Nanobody design against a DUF493 domain-containing protein

Target, a DUF493 domain-containing protein from Bacteroidota: METDTTEERLTRLLENQQWPLRYMFKFIVPNRDGNVDKVNQLMPSNGKLSYKHTPNLQYVSITCVAQMHSAEEIVGITSRVVAIPGAMAL

Starting nanobody (VHH), numbered sequentially along the chain: QVQLAESGGGLVQPGGSLRLSCSASGGFSRFNLVGWYRQAPGKQRELVASILNLIDETTNYADSVKGRFTISRDNVEKRVYLEMNNLKPEDTAVYYCNAENLLGEYWGQGTQVTVSS

Structure prediction before any mutation:
Amino acid sequence: METDTTEERLTRLLENQQWPLRYMFKFIVPNRDGNVDKVNQLMPSNGKLSYKHTPNLQYVSITCVAQMHSAEEIVGITSRVVAIPGAMAL
Amino acid sequence: QVQLAESGGGLVQPGGSLRLSCSASGGFSRFNLVGWYRQAPGKQRELVASILNLIDETTNYADSVKGRFTISRDNVEKRVYLEMNNLKPEDTAVYYCNAENLLGEYWGQGTQVTVSS
């Protein structure tokens, strides 16, 4: 069993694919410090966004469906979001 | 813990056919990418075929197998298959089932395919 970073796994998932393809970004971020807005600003401009709070309201799940044109675009967005403290990519 | 198991390998003459099967404990629905890789002696492991299942399902094939091999998944997502037709000596290798999502990557132990007269 190999241990890889999220970026390495995402790159491998996408490296042999044909483009464009539809991709669903899914993130969980702490519901504080403007994190939802930070994530929104990083999403593709034509992405379709939706939100769901956890039952205790401490986190927000953010989903963005967009047509993407390269693995580099997807990896770049994901990397910037996971740099937000407490953020997770799903 | 996910365990992948391959079956269906064997010895076949050139021009013959084999169907490889891979099973996963808990099925394949949790994985975004499933596929088959192969490794011949002295060579690097290479992708043979894959199914990427995000919103849409897409398949990808190595150039060397296009038109001869078909990857498929059963209706209840319990098995992944590789149908190999018109086999050539160059297809001789250990074939590995692979499944991956963002949380982990899993490999089977491999099944030998030998194409020889």

All structures and outcomes here are computed predictions, with nothing measured in the lab.

1. This trial evaluates p.Leu52Ile/Asp56Val/Thr58Phe. The binder is predicted to bind more weakly than the parent (the best design so far, here the starting nanobody). The replacements remove a charge from CDR2 and make it more hydrophobic. Neither design is placed reliably on the target, so contacts cannot explain the loss.

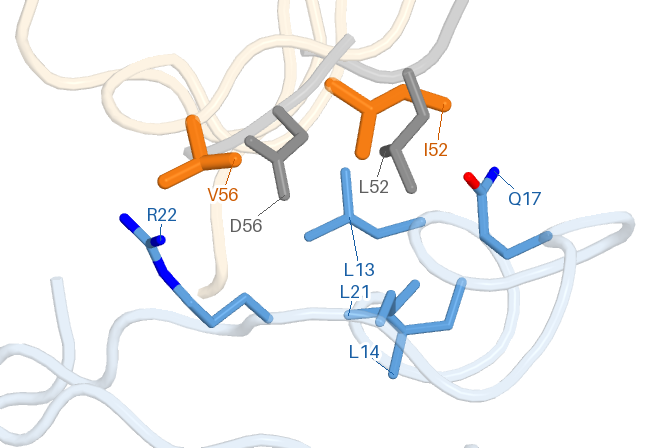
The binder's p.Leu52Ile/Asp56Val with target Leu13, Leu14, Gln17, Leu21 and Arg22, showing old side chains in gray, new ones in orange and target residues in blue. Only one of the repeated predictions is pictured each time, with dashes for its possible hydrogen bonds; only those that persist from model to model count as bonds in the text.

2. If p.Ser29Phe/Asn32Asp/Glu105Asp is made, the binder is expected to bind the target worse. CDR1 gains an aromatic ring and a negative charge, while an acidic side chain in CDR3 gets shorter. The pose is uncertain before and after, and no single replacement can be blamed.

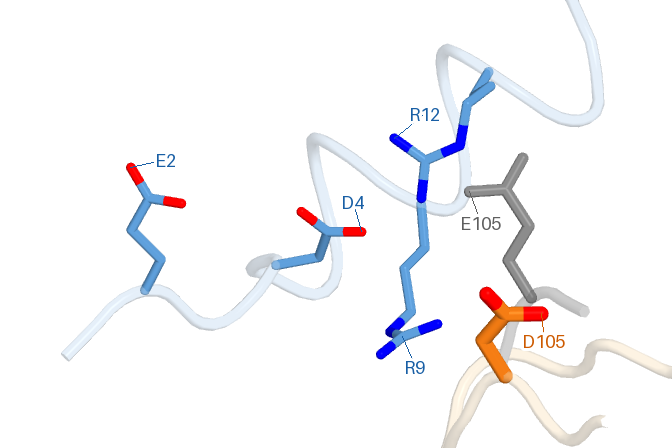
The binder's p.Glu105Asp with target Glu2, Asp4, Arg9 and Arg12.

3. For p.Ser50Tyr/Ile55Leu/Asn101Asp, the direction of predicted binding is downward. The set enlarges one CDR2 side chain, moves the branch point of another and makes CDR3 more acidic. No dependable pose emerges to show which change matters.

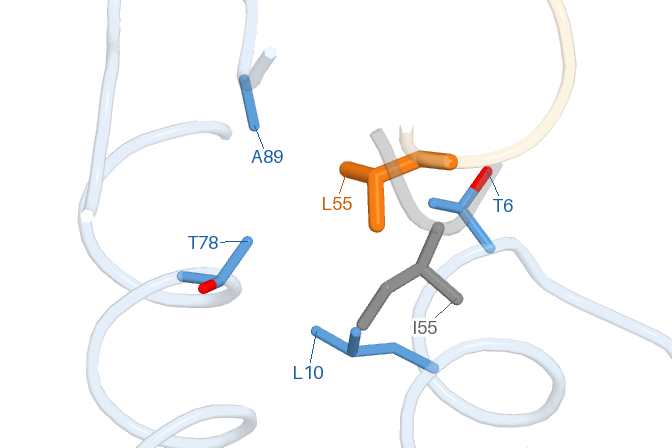
The binder's p.Ile55Leu with target Thr6, Leu10, Thr78 and Ala89, the parent overlaid on the new pose.

4. Within the binder, p.Leu52Lys decreases predicted affinity for the target. A flexible, positively charged side chain replaces a hydrophobic one in CDR2, but neither has contacts that can be trusted.

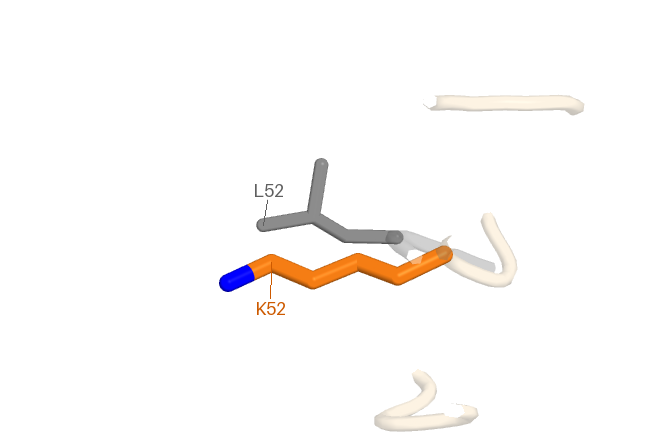
The binder's p.Leu52Lys, with the parent overlaid on the new pose and no target residue near enough to draw.

5. This trial evaluates p.Ile55Arg. The binder is predicted to bind more weakly than the parent. This also trades a hydrophobic CDR2 side chain for a positive one, and the placement remains too uncertain to suggest a cause.

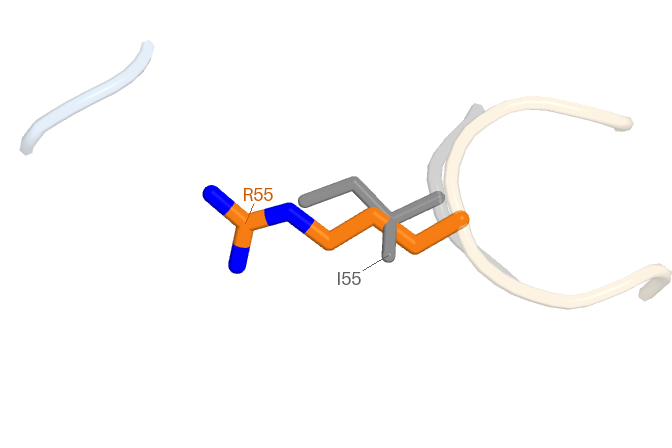
The binder's p.Ile55Arg, with the parent overlaid on the new pose and no target residue within drawing range.

6. If p.Leu103Trp is made, the binder is expected to bind worse. Tryptophan puts a much larger, rigid side chain into CDR3. Without a settled pose for either design, it is unclear whether that bulk is the reason.

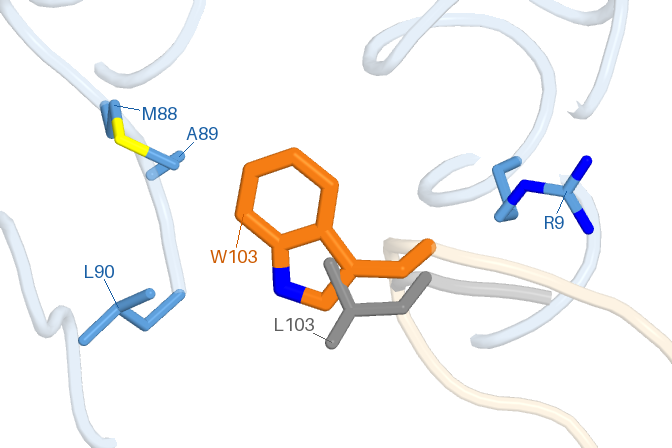
The binder's p.Leu103Trp with target Arg9, Met88, Ala89 and Leu90.

7. With p.Asp56Thr, predicted binding moves downward. CDR2 loses a negative charge while keeping a small polar side chain. Neither complex is defined well enough to tie the result to a contact.

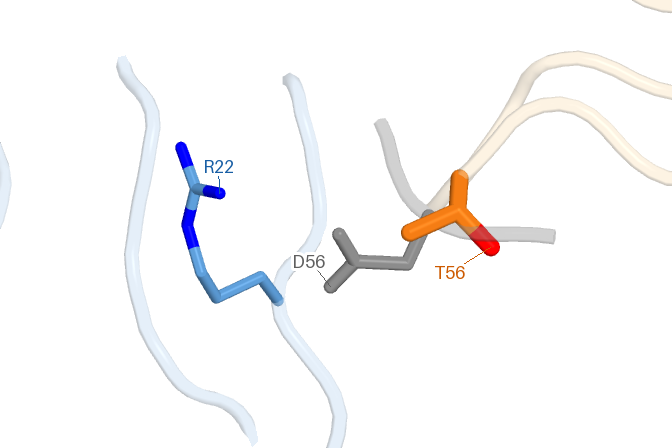
The binder's p.Asp56Thr with target Arg22.

8. Within the binder, p.Leu52Ser leaves predicted affinity about the same. A small hydroxyl side chain is tolerated in place of leucine, although the pose is still unresolved. The starting nanobody remains the parent, with no replacement so far carried forward.

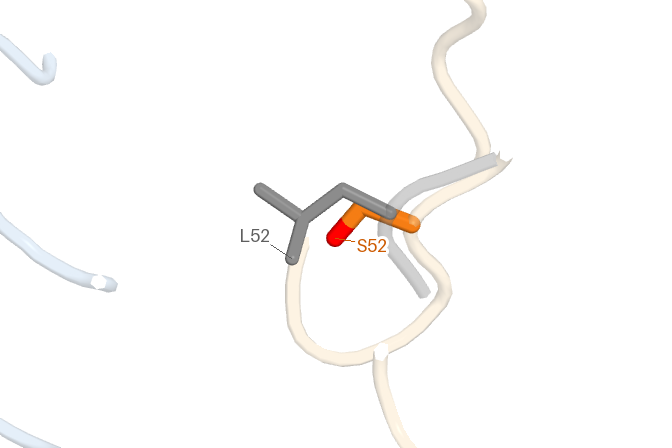
The binder's p.Leu52Ser, with the parent overlaid on the new pose and no target residue close enough to show.

9. This trial evaluates p.Leu52Asn. The binder is predicted to bind more strongly than the parent. It now adopts a credible pose, in which Asn52 only grazes target Leu13 and Gln17. So little contact hardly explains the gain, and polarity alone is not enough, given the serine and lysine results. The short amide may instead favor a useful CDR2 shape. This design becomes the parent.

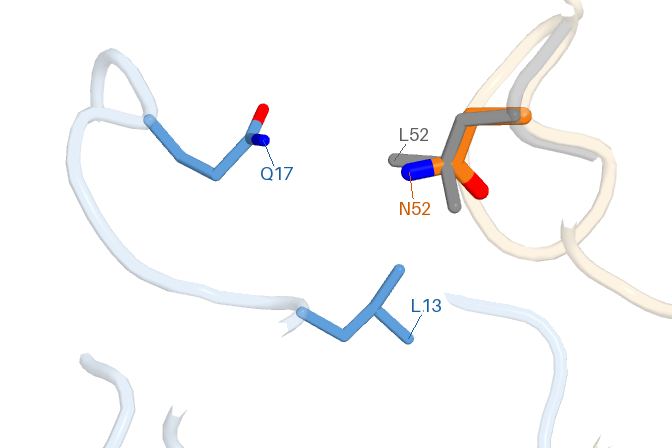
The binder's p.Leu52Asn with target Leu13 and Gln17, the previous parent overlaid on the new pose.

10. If p.Ile55Leu is made, the binder is expected to bind worse. The parent's Ile55 rests against target Gln17 and Leu21, whereas the variant has no reliable placement. The two side chains are alike in size and hydrophobicity, which suggests that branching matters in this version of CDR2. Ile55 stays.

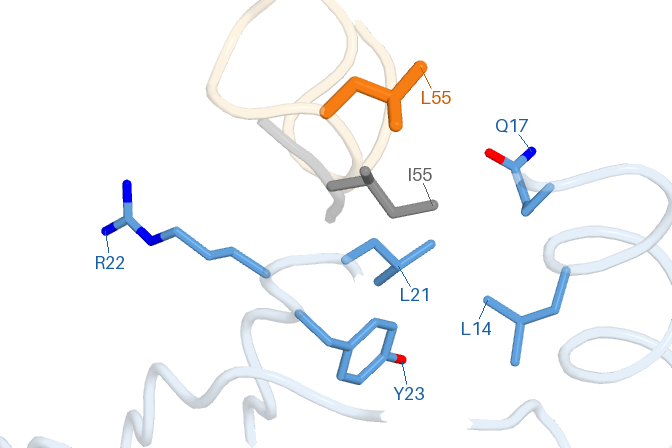
The binder's p.Ile55Leu with target Leu14, Gln17, Leu21, Arg22 and Tyr23.

11. For p.Asp56Val/Asn101Asp/Leu103Ile, the direction of predicted binding is downward. In the parent, Asp56 lies against target Arg22 and forms a salt bridge with it, Asn101 brushes target Arg9 and Leu90, and Leu103 sits on target Met88 and Leu90. The variant's pose is uncertain. Valine cannot keep the salt bridge, a plausible cost that this combination does not isolate. The set is dropped.

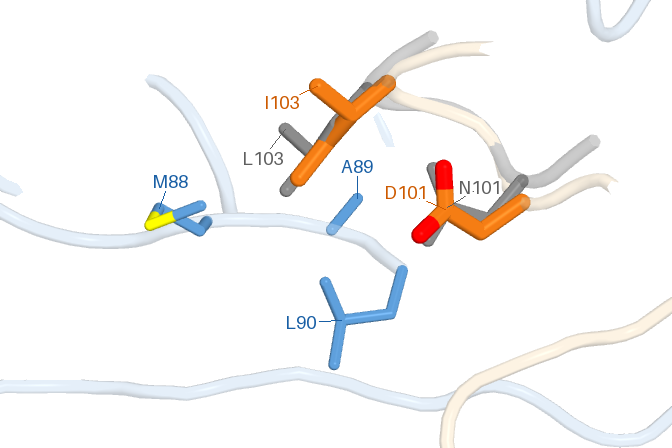
The binder's p.Asn101Asp/Leu103Ile with target Met88, Ala89 and Leu90.

12. Within the binder, p.Asn52Tyr decreases predicted affinity. Asn52 makes only light contact with target Leu13 and Gln17, yet with tyrosine the complex is no longer well defined. This fits a role for asparagine in shaping the loop, and Asn52 is retained.

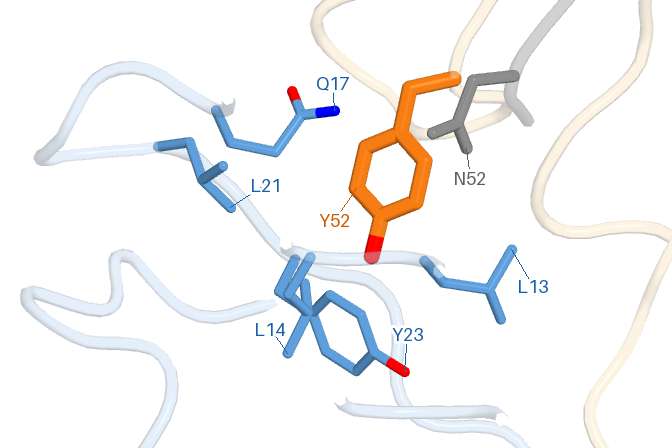
The binder's p.Asn52Tyr with target Leu13, Leu14, Gln17, Leu21 and Tyr23.

13. This trial evaluates p.Glu100Asp. The binder is predicted to bind more weakly than the parent. Glu100 in CDR3 just reaches target Arg9 and Arg12, and the variant cannot be placed with confidence. Aspartate keeps the charge but is one methylene shorter, so reach toward these arginines may matter. Glu100 stays.

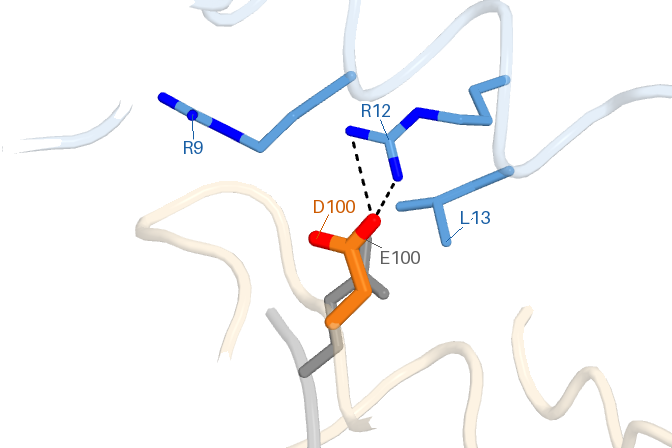
The binder's p.Glu100Asp with target Arg9, Arg12 and Leu13.

14. If p.Asn32Leu/Leu54Tyr/Leu102Tyr is made, the binder is expected to bind worse. The parent's Asn32 grazes target Leu90, while its Leu54 lies against target Leu13 and Tyr23 and shares a backbone hydrogen bond with target Met24. Its Leu102 nestles among target Thr6, Arg9, Leu10, Ala89 and Leu90. The variant lacks a trustworthy pose. Tyrosine may fit poorly in the surroundings of position 102, but the three effects cannot be separated. The parent is unchanged.

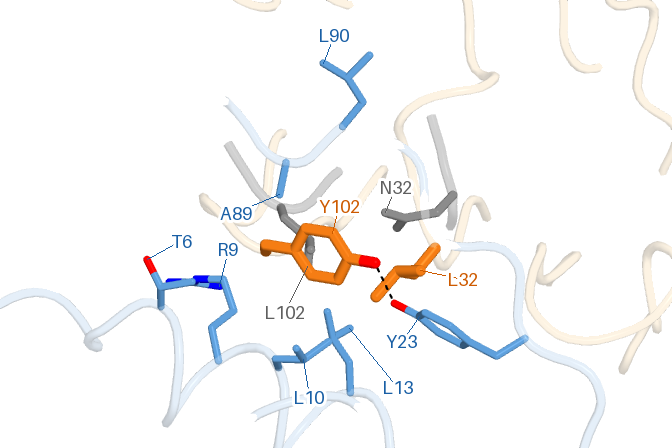
The binder's p.Asn32Leu/Leu102Tyr with target Thr6, Arg9, Leu10, Leu13, Tyr23, Ala89 and Leu90.

15. With p.Leu103Arg, predicted binding moves upward. Arg103 lies against target Met88 and Leu90 just as leucine does, and binder Ile55 gains contact with target Leu13. Arginine's long aliphatic stem can plausibly preserve the packing while its charged tip stays solvated. No salt bridge appears for it, so the contacts explain the gain only in part. Arg103 joins Asn52 in the parent.

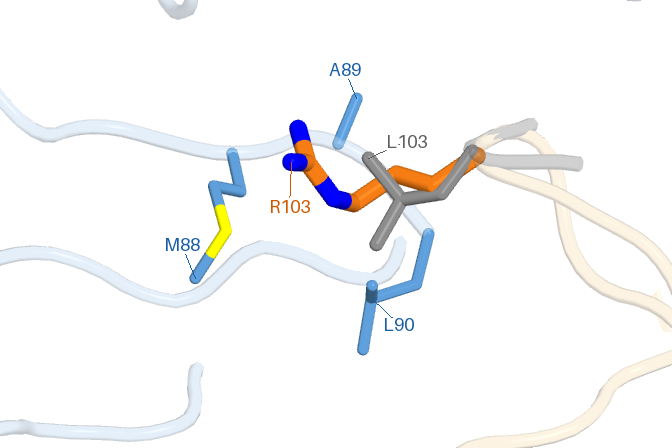
The binder's p.Leu103Arg with target Met88, Ala89 and Leu90.

16. Within the binder that now carries Arg103, p.Ile55Leu decreases predicted affinity. The parent's Ile55 contacts target Leu13, Gln17, Leu21 and Tyr23, and with leucine the pose again becomes doubtful. As in trial 10, isoleucine's shape seems to suit this largely hydrophobic patch when the rest of CDR2 is unchanged. The replacement is not kept.

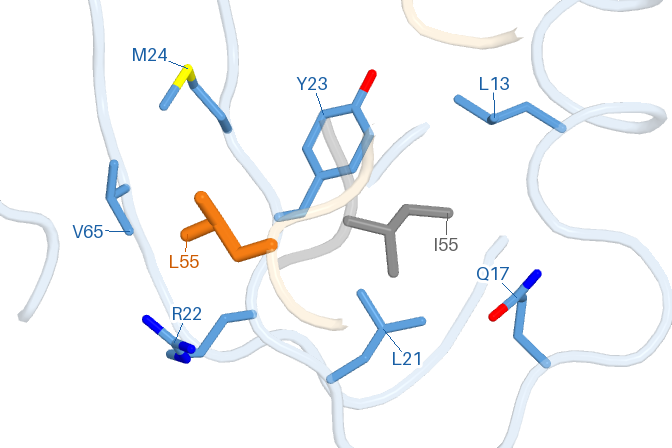
The binder's p.Ile55Leu with target residues including Leu13, Gln17, Leu21 and Tyr23.

17. This trial evaluates p.Asn53Glu/Leu54Tyr/Ile55Leu. The binder is predicted to bind far more strongly than the parent. Binder Asn53 skims target Met24 and Lys26, and Glu53 skims only Met24. Tyr54 keeps leucine's contacts with target Leu13 and Tyr23 and the backbone hydrogen bond to target Met24, but trades packing against Met24 for target Leu90. Leu55 retains target Gln17 and Leu21 while giving up Leu13 and Tyr23. Elsewhere, binder Asn32 gains packing against target Met24 and a hydrogen bond to target Lys26, and binder Leu102 gains a backbone hydrogen bond to target Thr6. Since Leu55 loses alone and Tyr54 belongs to a losing set in trial 14, the replacements may work together to reseat the loops, though none can be credited individually. All three enter the parent.

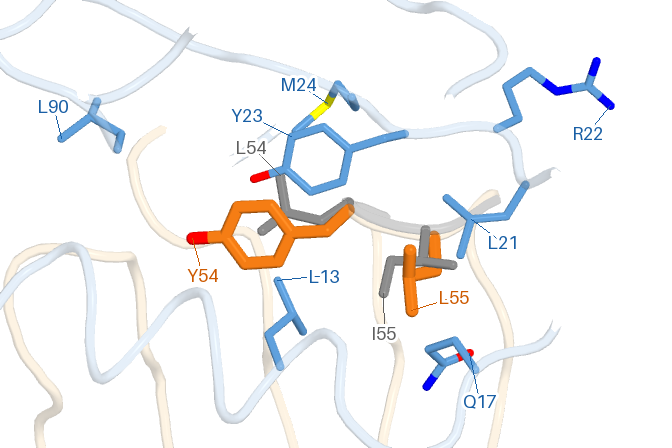
The binder's p.Leu54Tyr/Ile55Leu with target Leu13, Gln17, Leu21, Arg22, Tyr23, Met24 and Leu90.

18. If p.Asn32Tyr is made, the binder is expected to bind far worse. Asn32 in CDR1 rests on target Met24 and hydrogen-bonds to target Lys26, whereas Tyr32 lies against target Leu13 instead. Binder Ser29 also loses its backbone hydrogen bond to target Lys26, and binder Asn101 its packing against target Leu90. A new hydrogen bond from binder Tyr54 to the target's Leu90 backbone and a salt bridge from binder Glu100 to target Arg12 do not compensate. The ring probably disrupts a hold on Lys26 that the small amide supports. Asn32 stays.

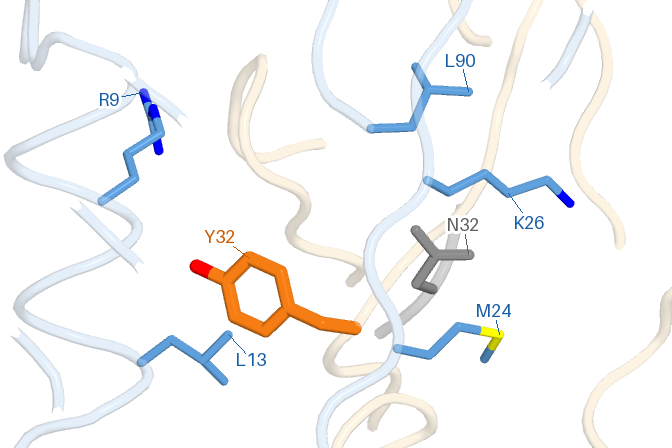
The binder's p.Asn32Tyr with target Arg9, Leu13, Met24, Lys26 and Leu90.

The best design overall comes from trial 17 and carries p.Leu52Asn/Asn53Glu/Leu54Tyr/Ile55Leu/Leu103Arg. Its interface is modelled with confidence, and it is predicted to bind far better than the starting nanobody.

Final sequence: QVQLAESGGGLVQPGGSLRLSCSASGGFSRFNLVGWYRQAPGKQRELVASINEYLDETTNYADSVKGRFTISRDNVEKRVYLEMNNLKPEDTAVYYCNAENLRGEYWGQGTQVTVSS

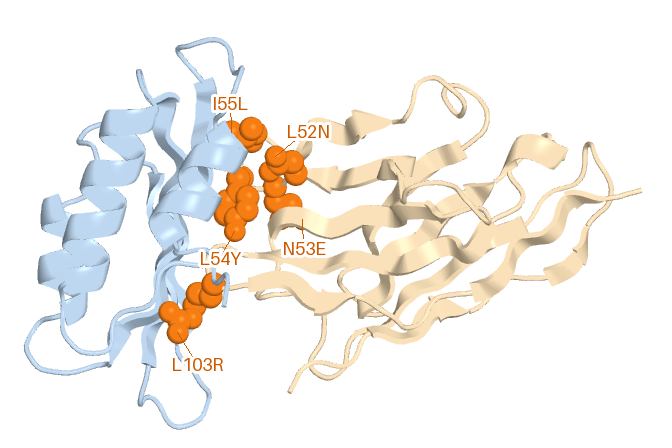
The whole final complex, with the target in pale blue, the binder in pale orange and side chains that differ from the start as orange spheres.

Against this target, the predictions favor hydrophobic packing supported by hydrogen bonds and salt bridges from all three binder loops. In CDR3, they favor an aliphatic Leu102 between the target's helix (Thr6, Arg9, Leu10) and its terminal Ala89 and Leu90. Beside it, binder Asn101 meets target Leu90, and the long Arg103 covers target Met88 to Leu90. The binder's acidic Glu100 and Glu105 both pair with target Arg9.

In CDR2, they favor asparagine at 52, despite its scant contact, and Glu53, Tyr54 and Leu55 as a set. The aromatic Tyr54 meets target Leu13, Tyr23 and Leu90 while its backbone bonds to the target strand at Met24. The aliphatic Leu55 covers target Gln17 and Leu21, and the acidic Asp56 pairs with target Arg22. In CDR1, the small polar Asn32 and a backbone hydrogen bond at Ser29 hold target Lys26, while Arg30 leans on target Leu90.

The predictions disfavor tyrosine at binder positions 32 and 52, a shorter acid at 100, and leucine at 55 without the neighboring replacements. Removing the charge at 56 or placing an aromatic ring at 102 or 103 also looks unfavorable, although that evidence comes from combined replacements or uncertain poses.